# Designing a minibinder for a DUF192 protein

The target is a DUF192 domain-containing protein from Planctomycetota.

Target sequence: MSARRTWRTCLTAAALGLTAGGSCSPSKSNPLDDMTTARITIGEHAFEVWVAADDATREKGLMFVPAEQLADLSDGAHRGMIFVFETERLLSFWMKNTITALDIAFIDADGIIVKQHTMKPLDLGSYPSERPARFALEVRANLFAELGIKTGDHVEIPPSVLKTEE

Starting binder: DEEIKKLAKFVGISEEQFEKLLEFAEKFDSGEEFLEELKKTKGYKEVQPGAFLFLFNDNYFIAAMDDDYNLLAIQKISKEEYESIQ

Modelled complex:
């Protein structure tokens, strides 16, 4: 294969937001297919979320993920990522390498949303929780407003997300 | 054919527009050459090292590359997003 066809292969892999096959850099993509998922609920709304519970997955977050991968699932559940920390603390997020606009909700240990932001792509500015939080939920931008989800709402987080046993 | 349709959907443009983007990219032997050519255009903005915006065929794009110039991600963005991103 010519060098031009190798570069074409990298462009197609980037367009999908997936780990590239062939000669593209395999370690720089976002390995979402390998992540554990869980179902969470806020009021009447179900979310199917990737679970980021260790330093590596939390740091990668939704980097490089295109908007199409955050579309609602066929059963109507909303796609997202839940970030899990061992203890409550002041959290601060950024949008490094994150090409898709996102909503974030910071959630305390009791499952209560304490702060929300709509975050711009590639924004290296800080989006702070401003209150101690143990979880953060990232979804496509404007989804919380569309669903009427706001600070003070309760997030039902299953025990499987709270514990790493098994 | 089905691959192009799927790829265009993920990038957020028509199949015709995506084929034009591929034809443009095929002129270059590497991601570095692709990037250097984009830097010559009026629509190019570097937002941070390895992350940039560009204009191609009347569509605004956001993209990211690694240190070896492998393209890691690309998609269409709105004009409003393009203008709001520093």

All structures and binding outcomes here are computer predictions, judged by a model's score rather than measured.

## The binder's ends and strand 4

The binder's E3, in helix 1, has no steady target contact. What does E to Q at position 3 do?

Result: The mutation is predicted to be harmless, and Q3 makes no steady contact either. The parent sequence, meaning the best design so far, changes only when a variant beats it.

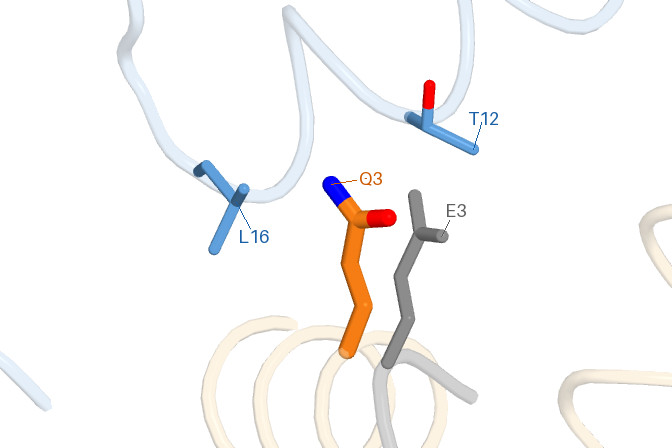
E to Q at position 3 near target T12 and L16, with the old side chain gray, the new one orange and target residues blue. Dashes in these pictures mark polar contacts in a single prediction; only those that persist from model to model count as bonds in the text.

Near the binder's C-terminus, S84 grazes target K120, and I85 packs against target P121. What about S to E at position 84 with I to L at position 85?

Result: This variant is predicted to bind worse. E84 finds no steady partner and L85 only brushes P121, so looser packing may be responsible.

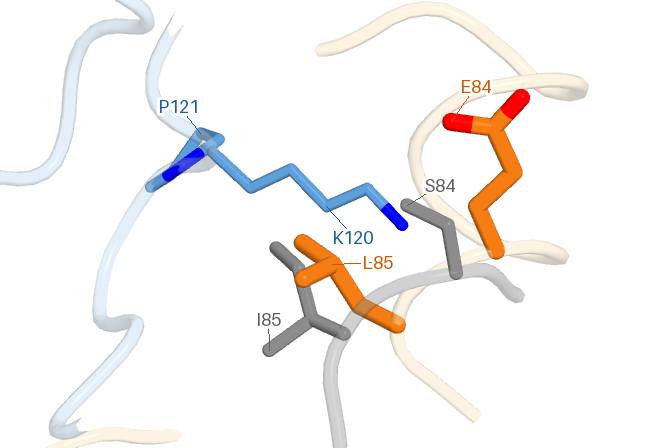
S to E at position 84 and I to L at position 85, with target K120 and P121.

In strand 4, binder Q75 packs against target P66 and I99 and hydrogen-bonds to T100 and the backbones of A67 and I99. How does Q to N at position 75 fare?

Result: It is predicted to bind far worse. N75 keeps the hydrogen bonds but loses the I99 packing, and helix 1 sheds contacts. The shorter side chain may satisfy its partners only by straining the fit elsewhere.

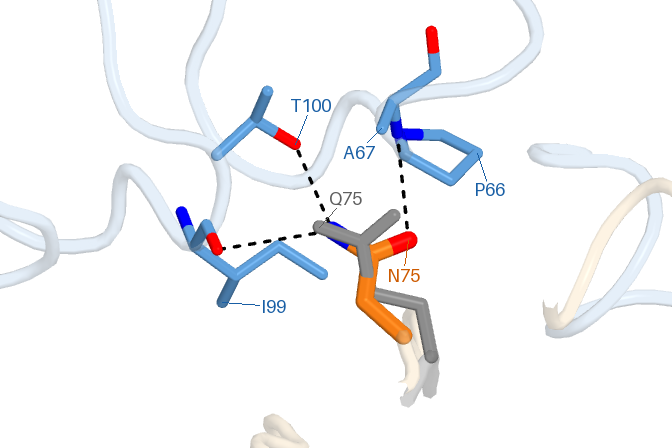
Q to N at position 75, with target P66, A67, I99 and T100.

## Helices 2 and 4 and the sheet

Binder L22, in helix 2, lies against target R8 and L11. What follows from L to D at position 22?

Result: The mutation is predicted to be helpful, giving a new parent sequence. D22 forms a salt bridge with R8 and a hydrogen bond with target W7. Negative charge probably suits this arginine-rich stretch, although helix 1 trades some contacts.

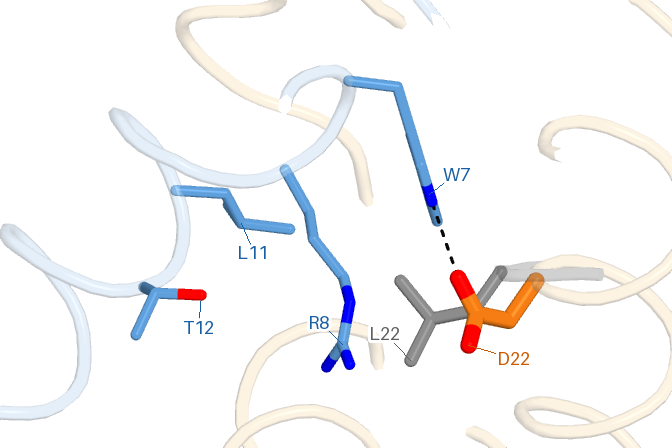
L to D at position 22, with target W7, R8, L11 and T12.

Binder Q48, in strand 1, hydrogen-bonds to the backbones of target N97 and L122 and touches L122 and L124. Binder I62, in strand 3, contacts target I99 and L122. What about Q to D at position 48 with I to Y at position 62?

Result: The variant is far inferior by the score, and the model cannot place it reliably. Either charge or altered shape could disturb this hydrophobic patch.

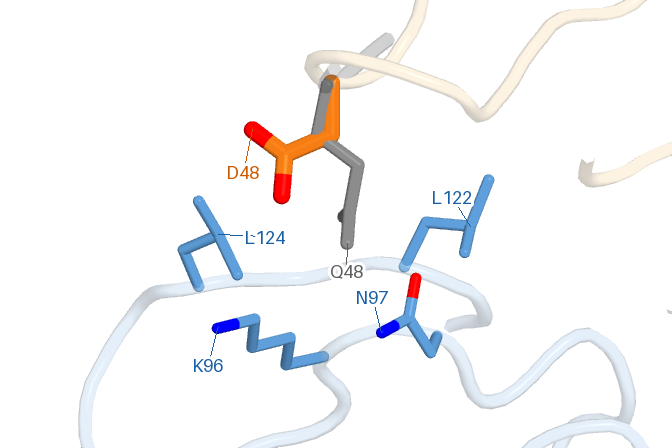
Q to D at position 48, overlaid on the earlier pose, with target N97, L122 and L124.

Binder F18, in helix 2, touches target W7, while Q48 retains those contacts. How does F to Y at position 18 with Q to T at position 48 compare?

Result: This pair is predicted to bind better and becomes the parent sequence. Y18 has no steady contact and T48 keeps only L124. However, the binder shifts, and its F28 and L71 gain backbone hydrogen bonds with W7. These may explain the gain, which cannot be assigned to either mutation.

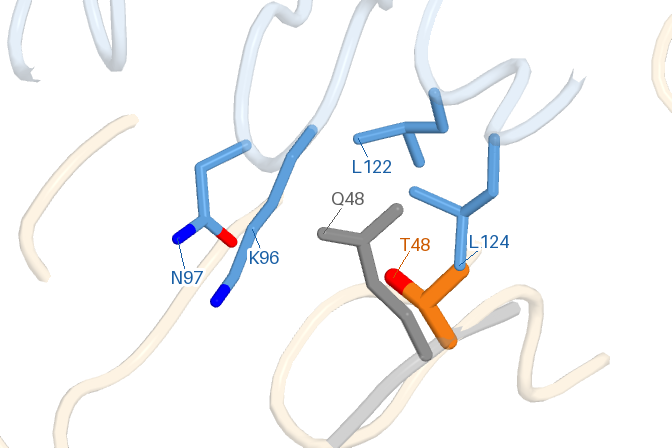
Q to T at position 48, with target N97, L122 and L124.

Binder S84, in helix 4, still just reaches target K120. What does S to D at position 84 do?

Result: It is predicted to be harmless but no improvement. D84 forms a salt bridge with K120, perhaps too exposed to water to add much.

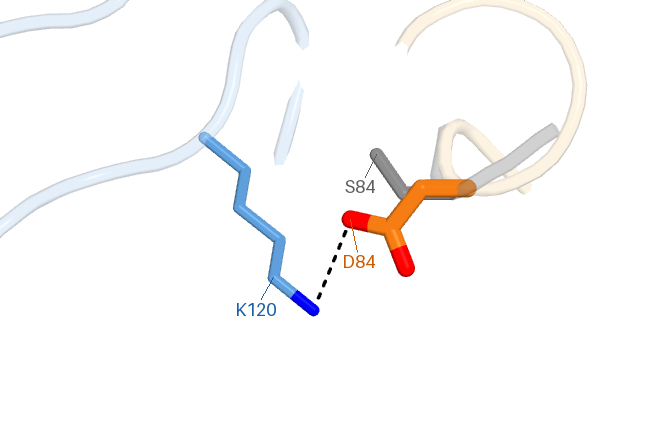
S to D at position 84, with target K120.

## The helical side of the interface

In helix 1, binder F10 sits against target A14, A15, P66 and Q69. In helix 2, E26 forms salt bridges with target R5 and R8. What about F to E at position 10 with E to D at position 26?

Result: The combination is predicted to be very harmful. D26 keeps both bridges, while E10 merely grazes target P66 and E68. Losing the ring and placing an acid near E68 is the likelier cause.

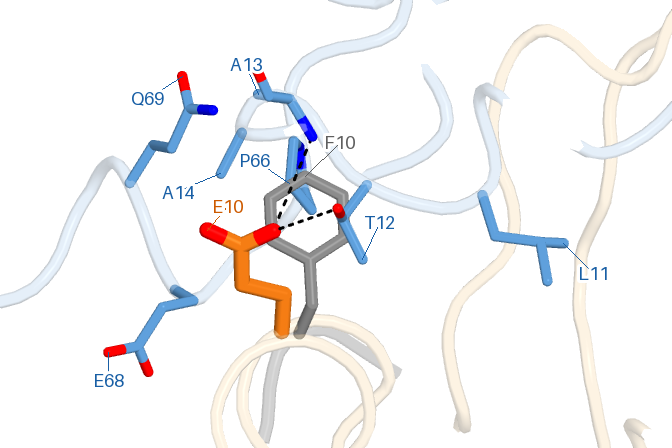
F to E at position 10, with target A14, P66, E68 and Q69.

Binder E26 pairs with those arginines, and V47, in strand 1, contacts target L122. How does E to H at position 26 with V to K at position 47 fare?

Result: It is predicted to bind much worse. H26 touches R8 without either salt bridge, and the backbone bonds to target W7 disappear. K47 still touches L122 but brings charge to a nonpolar site, so both mutations may contribute.

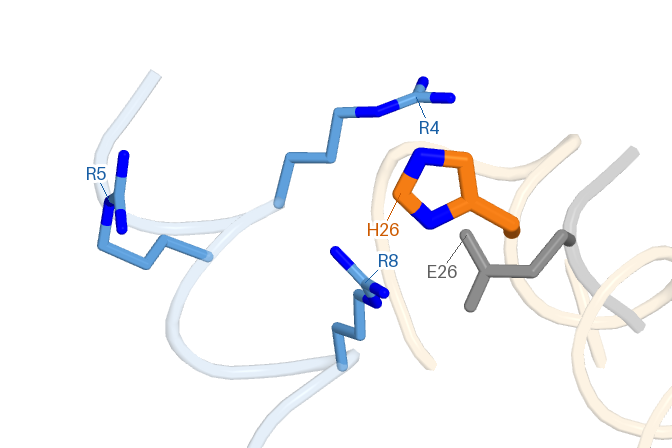
E to H at position 26, with target R4, R5 and R8.

Binder F10 spans target A14, A15, P66 and Q69, while Y18 has no steady partner. What follows from F to W at position 10 with Y to R at position 18?

Result: This variant is far inferior by the score. The binder shifts, R18 bonds to target L11's backbone, and W10 only brushes target E68. The larger ring may not fit, though R18 could also drive the shift.

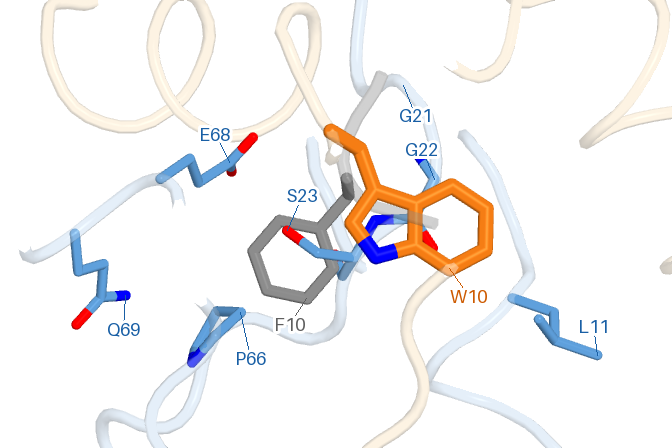
F to W at position 10, with target L11, P66, E68 and Q69.

Binder K9, in helix 1, forms a salt bridge with target E68, as E26 does with target R5 and R8. What about K to R at position 9 with E to D at position 26?

Result: The pair is predicted to be harmless, leaving the parent sequence in place. R9 keeps E68 and D26 keeps R8, though not R5. Preserving charge seems sufficient, which further implicates E10 in the earlier variant containing D26.

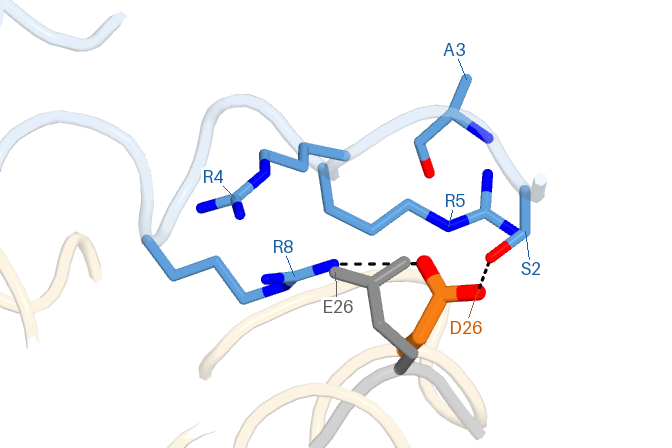
E to D at position 26, with target R4, R5 and R8.

Binder F34, in helix 3, rests against target W7, and I62 against target I99 and L122. How does F to Y at position 34 with I to L at position 62 compare?

Result: It is predicted to bind far worse, with no dependable pose to explain why. An added hydroxyl or altered branching might disrupt tight packing.

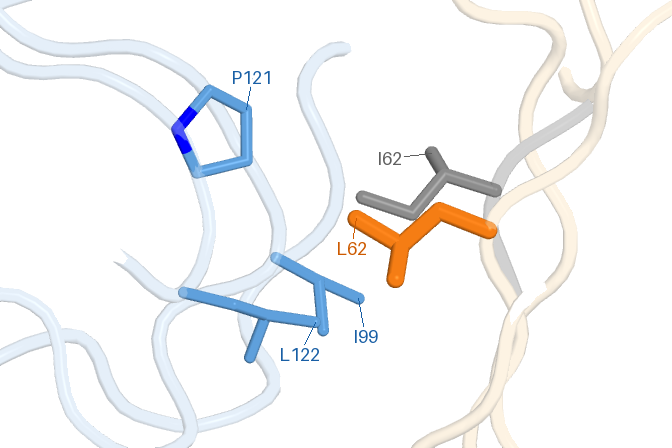
I to L at position 62, with target I99, P121 and L122.

The binder's loop residue D29 forms a salt bridge with target R4, and G31, in helix 3, grazes target W7. What about D to P at position 29 with G to L at position 31?

Result: These mutations are predicted to be very harmful. L31 contacts target R5, W7 and C10, but P29 loses the bridge, and the shifted binder loses its backbone bonds to W7. Added bulk or stiffness may displace this target segment.

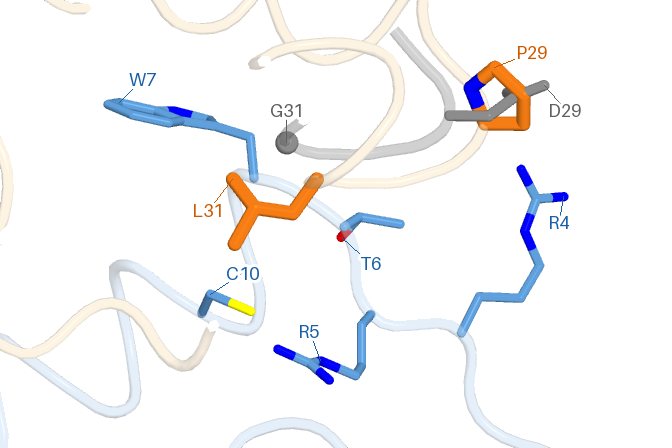
D to P at position 29 and G to L at position 31, with target R4, R5, W7 and C10.

## The sheet and its surroundings

Binder A64, in strand 3, touches target F64, and the binder's loop residue N70 touches target W7. How does A to V at position 64 with N to D at position 70 fare?

Result: This variant is superior by the score and becomes the parent sequence. V64 additionally reaches target N97, and D70 forms a salt bridge with target K28. Fuller packing, complementary charge or both could account for the gain.

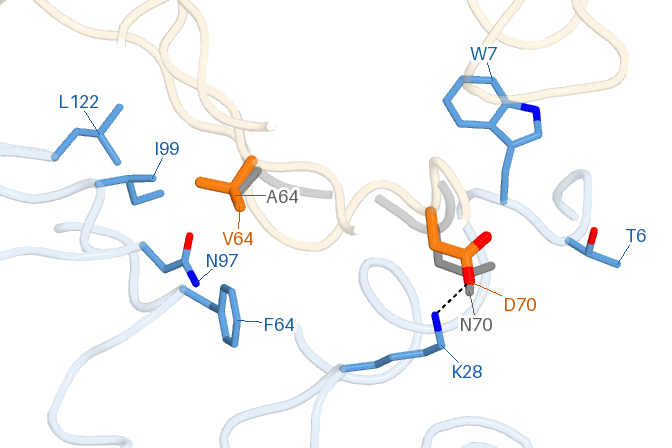
A to V at position 64 and N to D at position 70, with target W7, K28, F64 and N97.

Binder D70 now pairs with target K28, and Q75 engages target P66, A67, I99 and T100. What follows from D to L at position 70 with Q to T at position 75?

Result: It is predicted to bind much worse. L70 trades the salt bridge for packing against target W7 and S23, while T75 loses the hydrogen bonds to I99 and T100. Both losses plausibly matter.

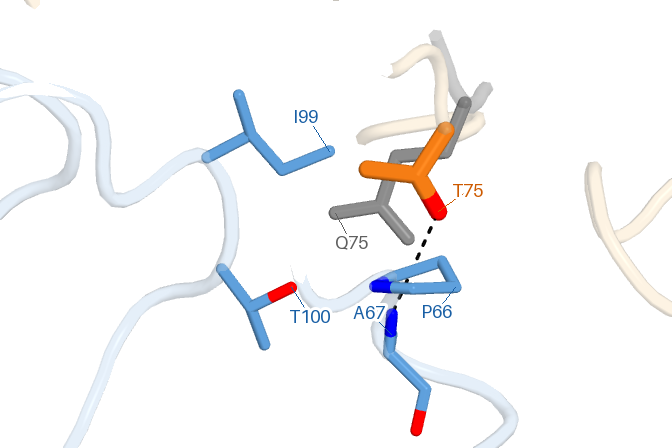
Q to T at position 75, with target P66, A67, I99 and T100.

In strand 4, binder A73 contacts target F64 and I99, beside Q75's hydrogen-bond network. What about A to W at position 73 with Q to N at position 75?

Result: The variant is far inferior by the score and has no reliable pose. N75 already fares badly alone in an earlier parent sequence, and tryptophan may add crowding.

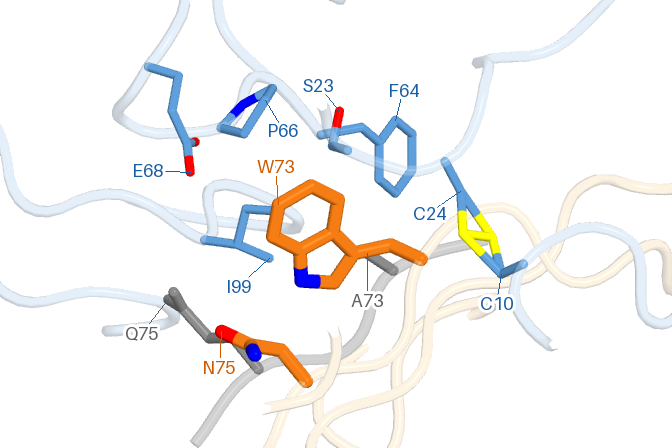
A to W at position 73 and Q to N at position 75, with target F64, P66 and I99.

The binder's loop residue F28 makes backbone hydrogen bonds with target R5 and W7, and L72, in strand 4, contacts target K28 and F64. How does F to L at position 28 with L to P at position 72 compare?

Result: The pair is predicted to be very harmful. The binder docks differently, with L28 lacking steady contact and P72 touching W7. Proline, which has no backbone NH, may distort the strand.

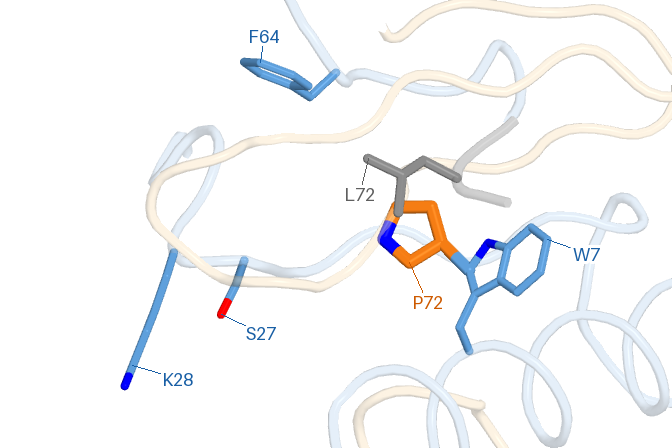
L to P at position 72, with target W7, K28 and F64.

Binder F10 contacts target A14, A15, P66 and Q69, and V47 contacts target L122. What about F to K at position 10 with V to L at position 47?

Result: This variant is predicted to bind far worse. L47 keeps L122, but K10 retains only A15, and binder K9 loses its bridge to target E68. Lost aromatic packing is again the likelier cause.

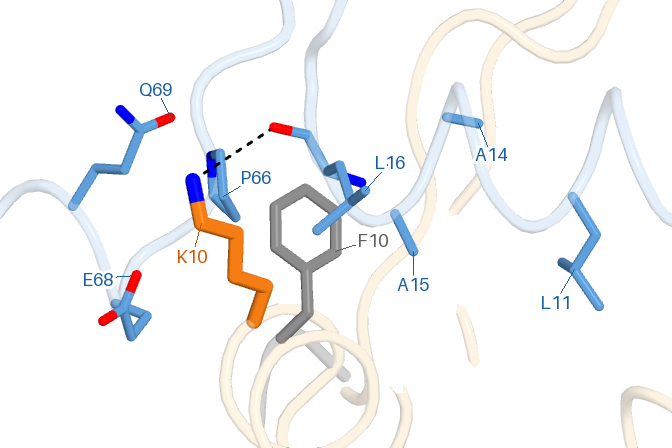
F to K at position 10, with target A14, A15, P66 and Q69.

## What this target wants

The best design carries Y18, D22, T48, V64 and D70 and is predicted to bind far better than the starting binder.

Final binder: DEEIKKLAKFVGISEEQYEKLDEFAEKFDSGEEFLEELKKTKGYKEVTPGAFLFLFNDNYFIAVMDDDYDLLAIQKISKEEYESIQ

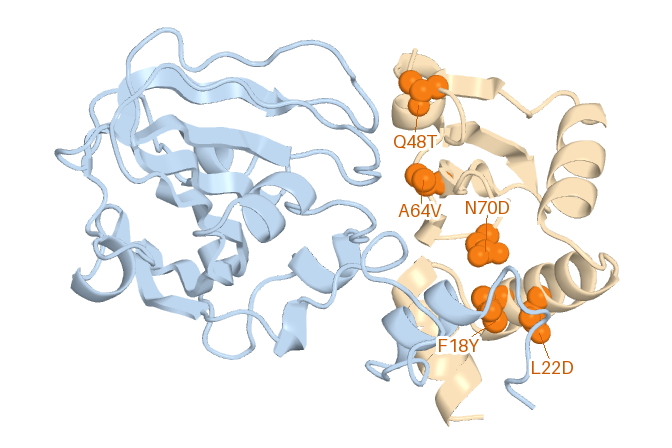
The final complex, with the target pale blue, the binder pale orange and mutated side chains as orange spheres.

The predictions favor acids facing the target's basic residues: binder D22, E26 and D29 against R4, R5 and R8, and binder D66, D68 and D70 against K28. Binder position 9 accepts K or R opposite target E68.

They also favor closely fitted nonpolar packing: binder F10 against target A14, A15 and P66, binder V64, L72 and A73 against target F64, and binder V47 and I62 against target L122. Target W7 is held by binder F34 and by backbone bonds from F28 and L71.

The clearest single-residue evidence supports aspartate at binder position 22 and full-length glutamine at 75. Paired mutations suggest avoiding replacements for F10 or I62, loss of the acid at 26, bulk at 31 or 73, and proline at 29 or 72. A new salt bridge alone, as at position 84, need not improve predicted binding.